# Designing a minibinder against a Spo0E family phosphatase

The target is an aspartyl-phosphate phosphatase Spo0E family protein from Caldibacillus debilis.

Target sequence: MKNLDHSQLQKLKNEIQDRKAELIGIGLKYGLSHQETIQFSQRLDDLINVYVRETAHKKRNGSIRLRCDSKRLE

Starting binder: PSVALIMLSILSPVQRLMKSGGASLDEVKKIIKSIKDDFKKLKELNGGKEAIEIIIDFLDDLIEAVEEYYEELS

Every structure and every change in binding here is a computed prediction, not a measurement.

## 1. Ser2Gly/Val3Ala/Leu5Met/Lys41Glu

At the binder's N-terminus, Ser2 and Val3 hydrogen-bond to target Asp45, and Val3 also leans on target Ile48. Binder Leu5 (helix 1) and Lys41 (helix 2) have no lasting contact with the target. What happens when all four change?

The mutant ranks far better and becomes the running best. Met5 rests against target Ser41 and adds a backbone hydrogen bond to Asp45. Ala3 keeps valine's contacts, Gly2 only grazes target Asp45, and binder Asp61 loses its salt bridge to target Lys20. The start of helix 1 may now sit better against the aspartate, though no single substitution can take the credit.

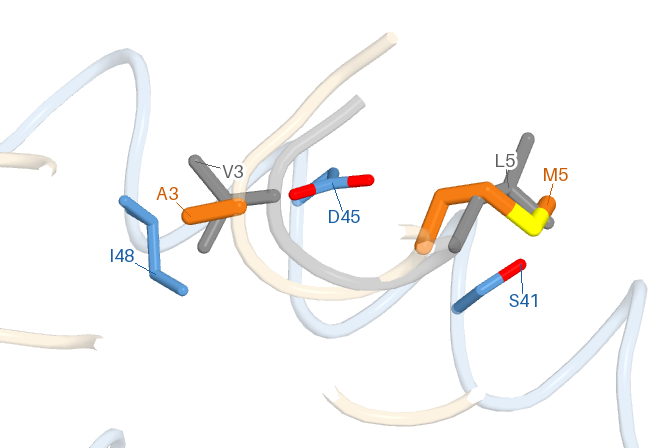
Val3Ala and Leu5Met, old side chains gray and new ones orange, with target Ser41, Asp45 and Ile48 in blue. Each close-up shows one of several predicted models, with close polar atoms joined by dashes; some don't hold up in repeat predictions, and the text doesn't count them.

## 2. Ser12Asn

In the running best, Ser12 on helix 1 makes no consistent contact with the target. How does asparagine fare there?

Predicted affinity rises, and Asn12 is carried forward. It hydrogen-bonds to target Thr37, probably because its amide reaches farther than serine's hydroxyl.

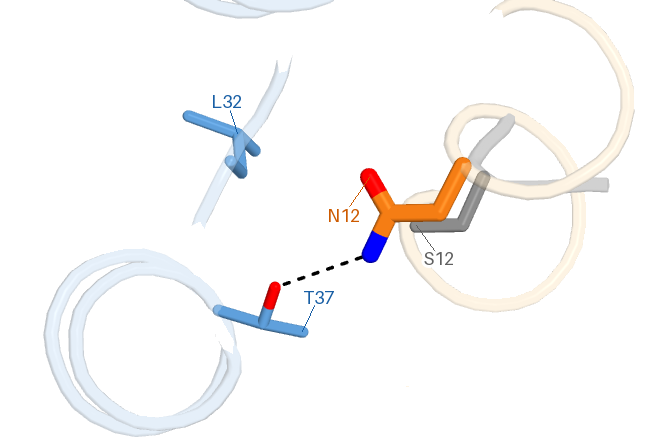
Ser12Asn with target Leu32 and Thr37.

## 3. Gly47Ser

Gly47 lies in the binder loop between helices 2 and 3, with no partner on the target. Does giving it a side chain matter?

The mutant ranks about the same, so the running best is unchanged. Serine finds no partner either.

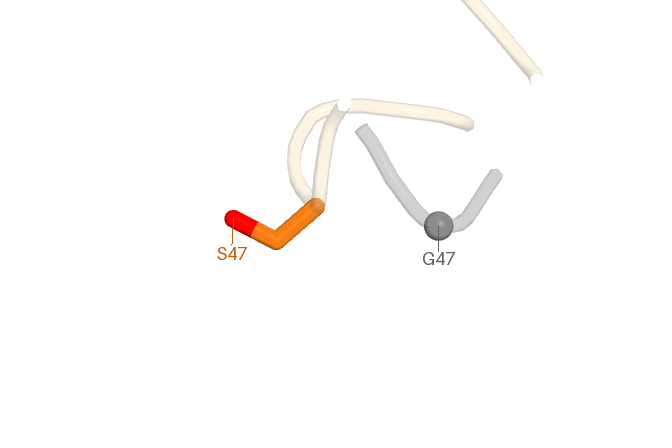
Gly47Ser, with the old binder laid onto the new pose and no target residue near enough to draw.

## 4. Gly47Ser/Gly48Glu

Neither of these neighbouring loop glycines engages the target. What if both are replaced?

This mutant is predicted to bind better, and both substitutions join the running best. Glu48 lies against target Arg67, and Ser47 brushes target Ser63. Binder Leu8 gains target Phe40 and binder Val66 gains target Leu28, while a salt bridge from binder Asp57 to target Lys20, which arrived with Asn12, disappears. Since Gly47Ser alone made little difference, Glu48 is the likely contributor, perhaps because its negative charge suits the arginine.

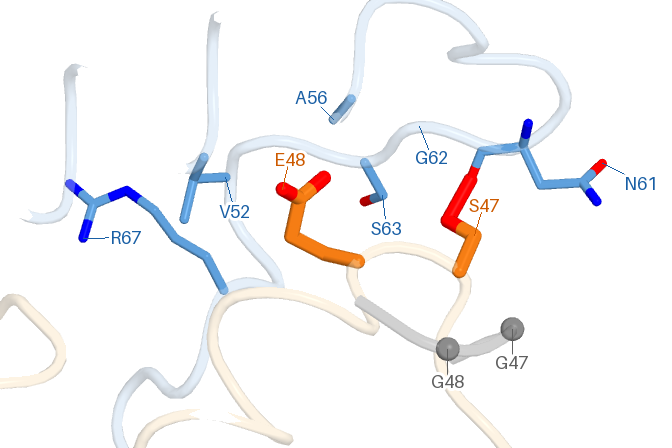
Gly47Ser/Gly48Glu near target Gly62, Ser63 and Arg67, with the old binder laid onto the new pose.

## 5. Leu8Phe/Asp38Pro/Leu42Arg/Ala65Leu

Leu8 on helix 1 nestles among target Leu23, Leu32, Thr37, Phe40 and Ser41. On binder helix 2, Asp38 forms a salt bridge with target Arg72 and Leu42 has no target partner; on helix 3, Ala65 grazes target Ile24 and Leu28. Which way does the prediction move?

Predicted affinity falls sharply, and the mutant is dropped. Phe8 keeps leucine's neighbours and Leu65 meets target Ile24, but the binder repositions and the Arg72 bridge is gone. Proline may distort helix 2, or the larger side chains may crowd the fit; these effects cannot be separated.

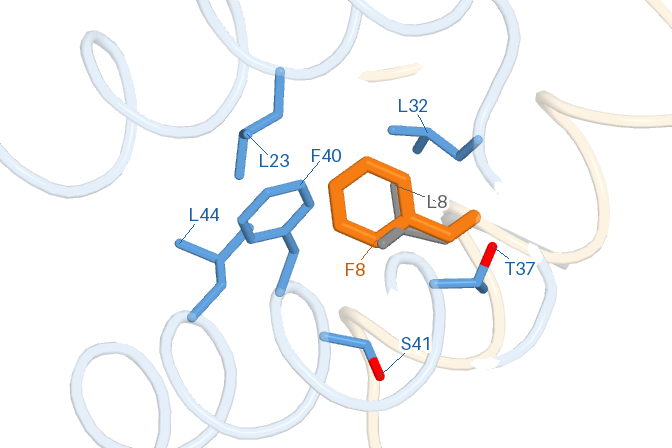
Leu8Phe among target Leu23, Leu32, Thr37, Phe40 and Ser41.

## 6. Gln15Leu

Gln15 on helix 1 rests against target Leu28 and Gly31, where a target helix turns into a loop. What does leucine do here?

The mutant ranks far worse, and Gln15 stays. The binder can no longer be placed reliably, so there are no new contacts to read. One possibility is that the exposed backbone of this turn suits a polar amide better than a branched hydrocarbon.

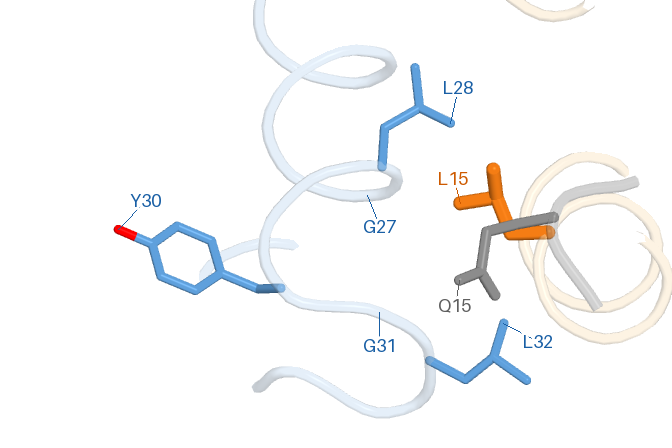
Gln15Leu beside target Leu28, Gly31 and Leu32.

## 7. Glu64Pro/Tyr69Lys

Glu64 and Tyr69 sit on binder helix 3, neither in regular contact with the target. What follows from replacing them?

The pair is expected to reduce affinity greatly and is not kept. Lys69 reaches target Leu28, among a few gains, but binder Met5, Leu8 and Asn12 lose target Ile38, Phe40 and Thr37, respectively. Proline lacks the backbone NH that a helix needs, so it may disturb the bundle that positions helix 1, though Lys69 could also contribute.

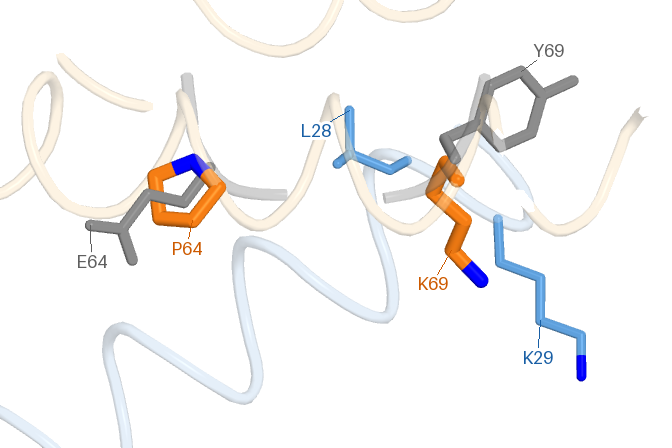
Glu64Pro/Tyr69Lys with target Leu28 and Lys29.

## 8. Leu8Met/Met18Val

Leu8 occupies the pocket around target Leu23, Leu32 and Phe40, while Met18, farther along helix 1, skims target Leu28. How do two hydrophobic exchanges turn out?

The mutant is predicted to bind worse and is set aside. Met8 misses target Phe40 and Ser41, and the binder settles differently, losing its contacts with target Ile38 and Arg72. Branched leucine may fill the pocket better than flexible methionine, although Val18 could share responsibility.

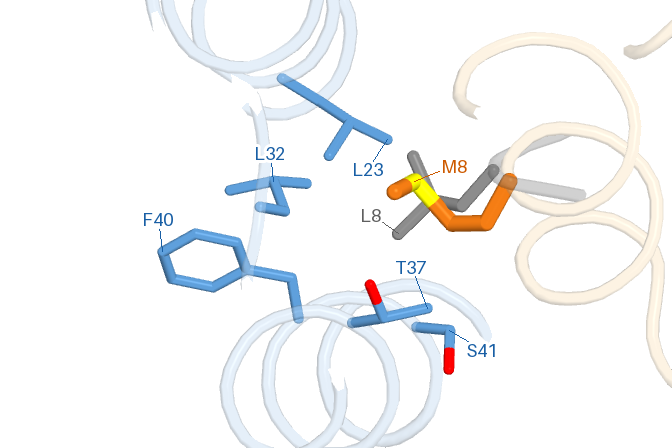
Leu8Met among target Leu23, Leu32, Thr37, Phe40 and Ser41.

## 9. Met5Lys/Ile10Val/Asn12Ser/Ser47Asp

On helix 1, Met5 touches target Ile38, Ser41 and Asp45, Asn12 bonds to target Thr37, and Ile10 has no target partner. In the binder loop, Ser47 brushes target Ser63. Where does this combination land?

It ranks far worse, leaving the running best in place. The binder moves: Lys5 only grazes target Asp45, Ser12 touches target Leu32 instead of bonding to Thr37, and neither Val10 nor Asp47 engages the target. Giving up two footholds on helix 1 is a plausible cause.

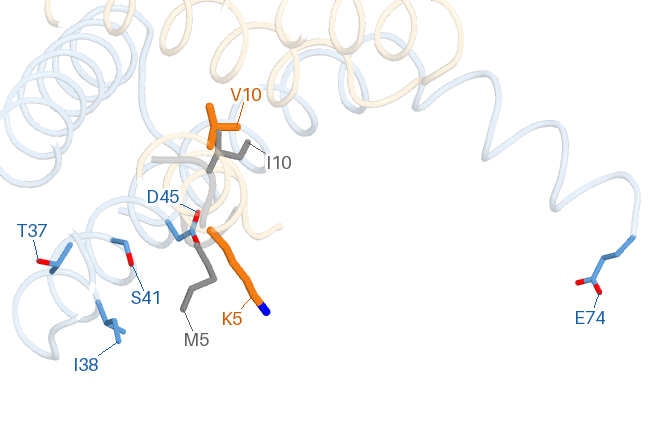
Met5Lys and Ile10Val with target Thr37, Ile38, Ser41 and Asp45.

## 10. Gln15Leu/Met18Ile

Binder Gln15 meets target Leu28 and Gly31, and Met18, a helical turn later, lightly touches the same leucine. What comes of changing them together?

Predicted affinity falls steeply, and neither substitution is retained. No dependable binding arrangement emerges. Gln15Leu did this alone, so it probably suffices as an explanation, and Ile18 offers no rescue.

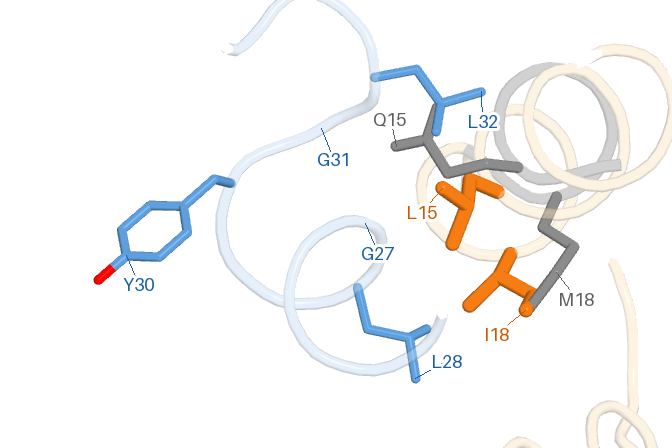
Gln15Leu/Met18Ile beside target Leu28, Tyr30 and Gly31.

## 11. Ala4Arg/Leu11Asn/Ile35His/Val66Phe

On helix 1, Ala4 sits against target Ser41, Leu44 and Asp45, and Leu11 covers target Gly27 and Leu28. Binder Val66 on helix 3 shares that leucine, while Ile35 on helix 2 has no target contact. How does the binder respond?

It is predicted to bind far worse, with no trustworthy placement, and the mutant is discarded. Arginine may be too large for alanine's space, and asparagine too polar for leucine's patch, but any of the four could contribute.

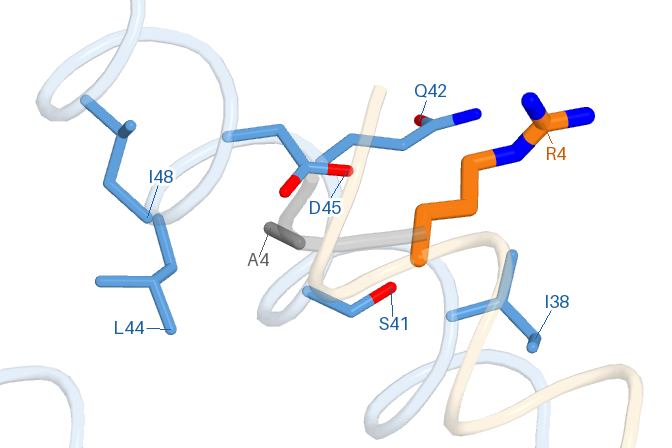
Ala4Arg with target Ser41, Leu44 and Asp45.

## 12. Leu11Ala/Asp37Asn

Binder Leu11 lies over target Gly27 and Leu28, whereas Asp37 on helix 2 does not engage the target. What is the effect of this pair?

The mutant ranks far worse and is not adopted. Its position on the target becomes uncertain. Glycine leaves a hollow on a helix surface that leucine can fill and alanine may not, making Leu11Ala the likelier cause, though it is not tested alone.

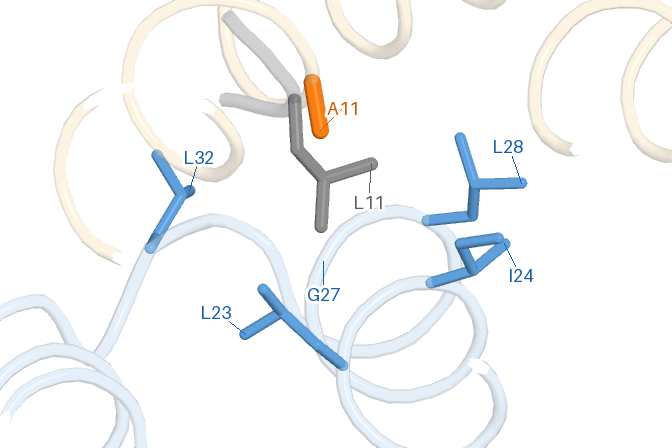
Leu11Ala facing target Leu23, Gly27 and Leu28.

## 13. Glu41Leu/Leu42Ile/Glu48Arg/Phe58Leu

On binder helix 2, Glu41 just reaches target Arg72 and Leu42 has no target partner. Loop residue Glu48 meets target Arg67, and Phe58 on helix 3 presses on target Ile24. What do these four substitutions bring?

They are expected to reduce affinity severely, and none is kept. The complex is too uncertain to show contacts. Arg48 may repel the target's arginine, and Leu58 may cover the isoleucine less fully than an aromatic ring does.

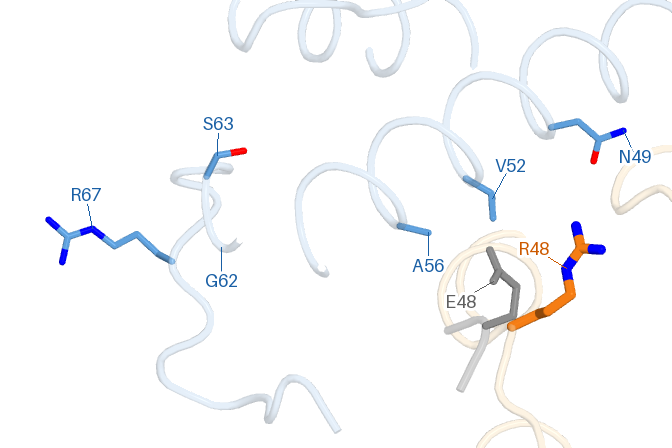
Glu48Arg near target Val52, Ser63 and Arg67.

## 14. Glu53Gln

Glu53 on binder helix 3 has no persistent target contact. Does removing its charge make a difference?

Predicted affinity is essentially unchanged, and the running best keeps Glu53. Glutamine also stays clear of the target, suggesting that this charge matters little.

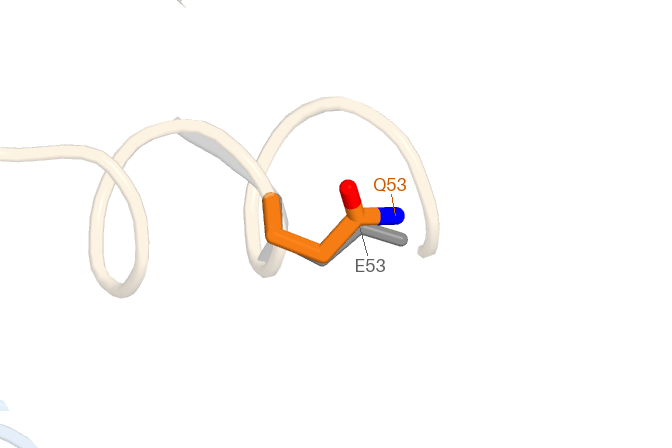
Glu53Gln, with no target residue close enough to show.

## 15. Phe39Tyr/Phe58Gln

Binder Phe39 on helix 2 lies outside the interface, while Phe58 contacts target Ile24. How do more polar side chains fare?

The mutant is predicted to bind far worse, so both phenylalanines stay. It has no well-defined place on the target. Both mutants lacking Phe58 behave this way, which suggests that its ring matters, although Tyr39 might instead upset the binder's own fold.

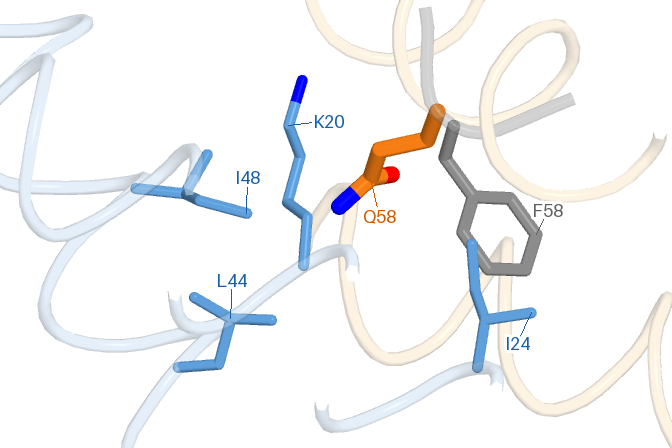
Phe58Gln with target Lys20, Ile24, Leu44 and Ile48.

## 16. Ala4Lys/Met5Asn/Leu8His/Asp38Gln

Binder Ala4 and Met5 touch target Ser41 and make backbone hydrogen bonds to Asp45. Leu8 fills the pocket by target Phe40, and Asp38 pairs with target Arg72. What results from exchanging all four?

Predicted affinity falls a long way, and the running best stands. No reliable complex is predicted. Polar side chains probably suit the nonpolar parts of this surface poorly, and glutamine cannot form a salt bridge, but each one's share is unknown.

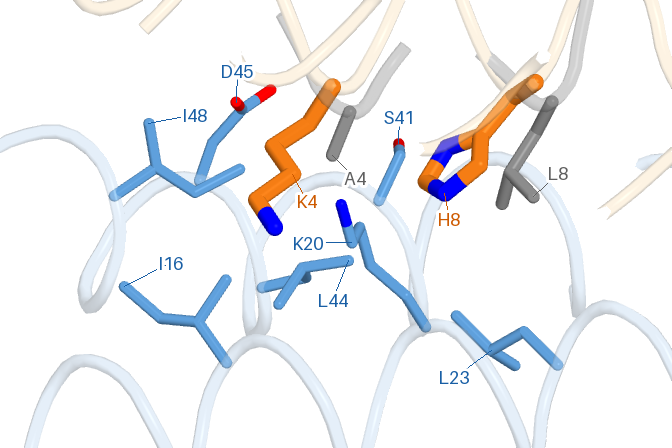
Ala4Lys and Leu8His near target Leu23, Ser41, Leu44 and Asp45, with the mutant laid onto the earlier design's pose.

## The overall best and what the target favors

Mutant 4 is the overall best and ranks far better than the start. It carries Ser2Gly/Val3Ala/Leu5Met/Ser12Asn/Lys41Glu/Gly47Ser/Gly48Glu, and its interface is predicted with confidence.

Final binder: PGAAMIMLSILNPVQRLMKSGGASLDEVKKIIKSIKDDFKELKELNSEKEAIEIIIDFLDDLIEAVEEYYEELS

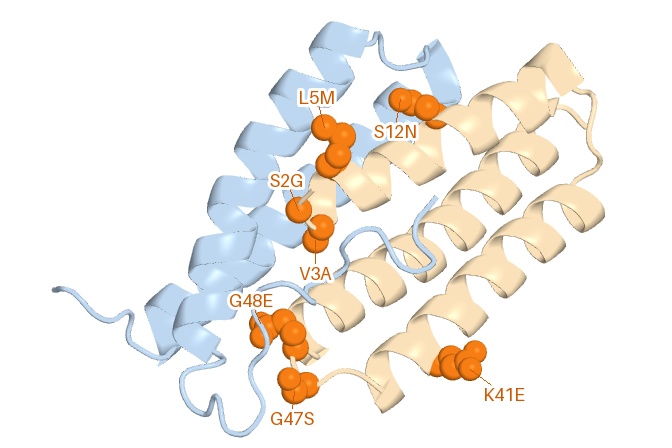
The final complex, target pale blue and binder pale orange, with side chains that differ from the start as orange spheres.

The predictions favor an interface carried mainly by binder helix 1. Positions 3 to 5 make backbone hydrogen bonds to target Asp45, with small alanines at 3 and 4 and a methionine at 5 reaching target Ile38. Leucine suits position 8, among target Leu23, Leu32 and Phe40, and position 11, over target Gly27 and Leu28. Polar amides suit the next two turns, with Asn12 bonding to target Thr37 and Gln15 beside target Gly31. These two preferences are the best supported, since single substitutions isolate them.

Elsewhere, the predictions favor an aromatic ring at binder position 58 against target Ile24, aliphatic side chains at 62 and 66 against target Leu28, and acids at 38 and 48 facing target Arg72 and Arg67. They argue against leucine at 15 and, less certainly because the substitutions come in groups, against long charged side chains at 4 or 5, replacing the leucines at 8 or 11, a positive charge at 48, and proline within a helix.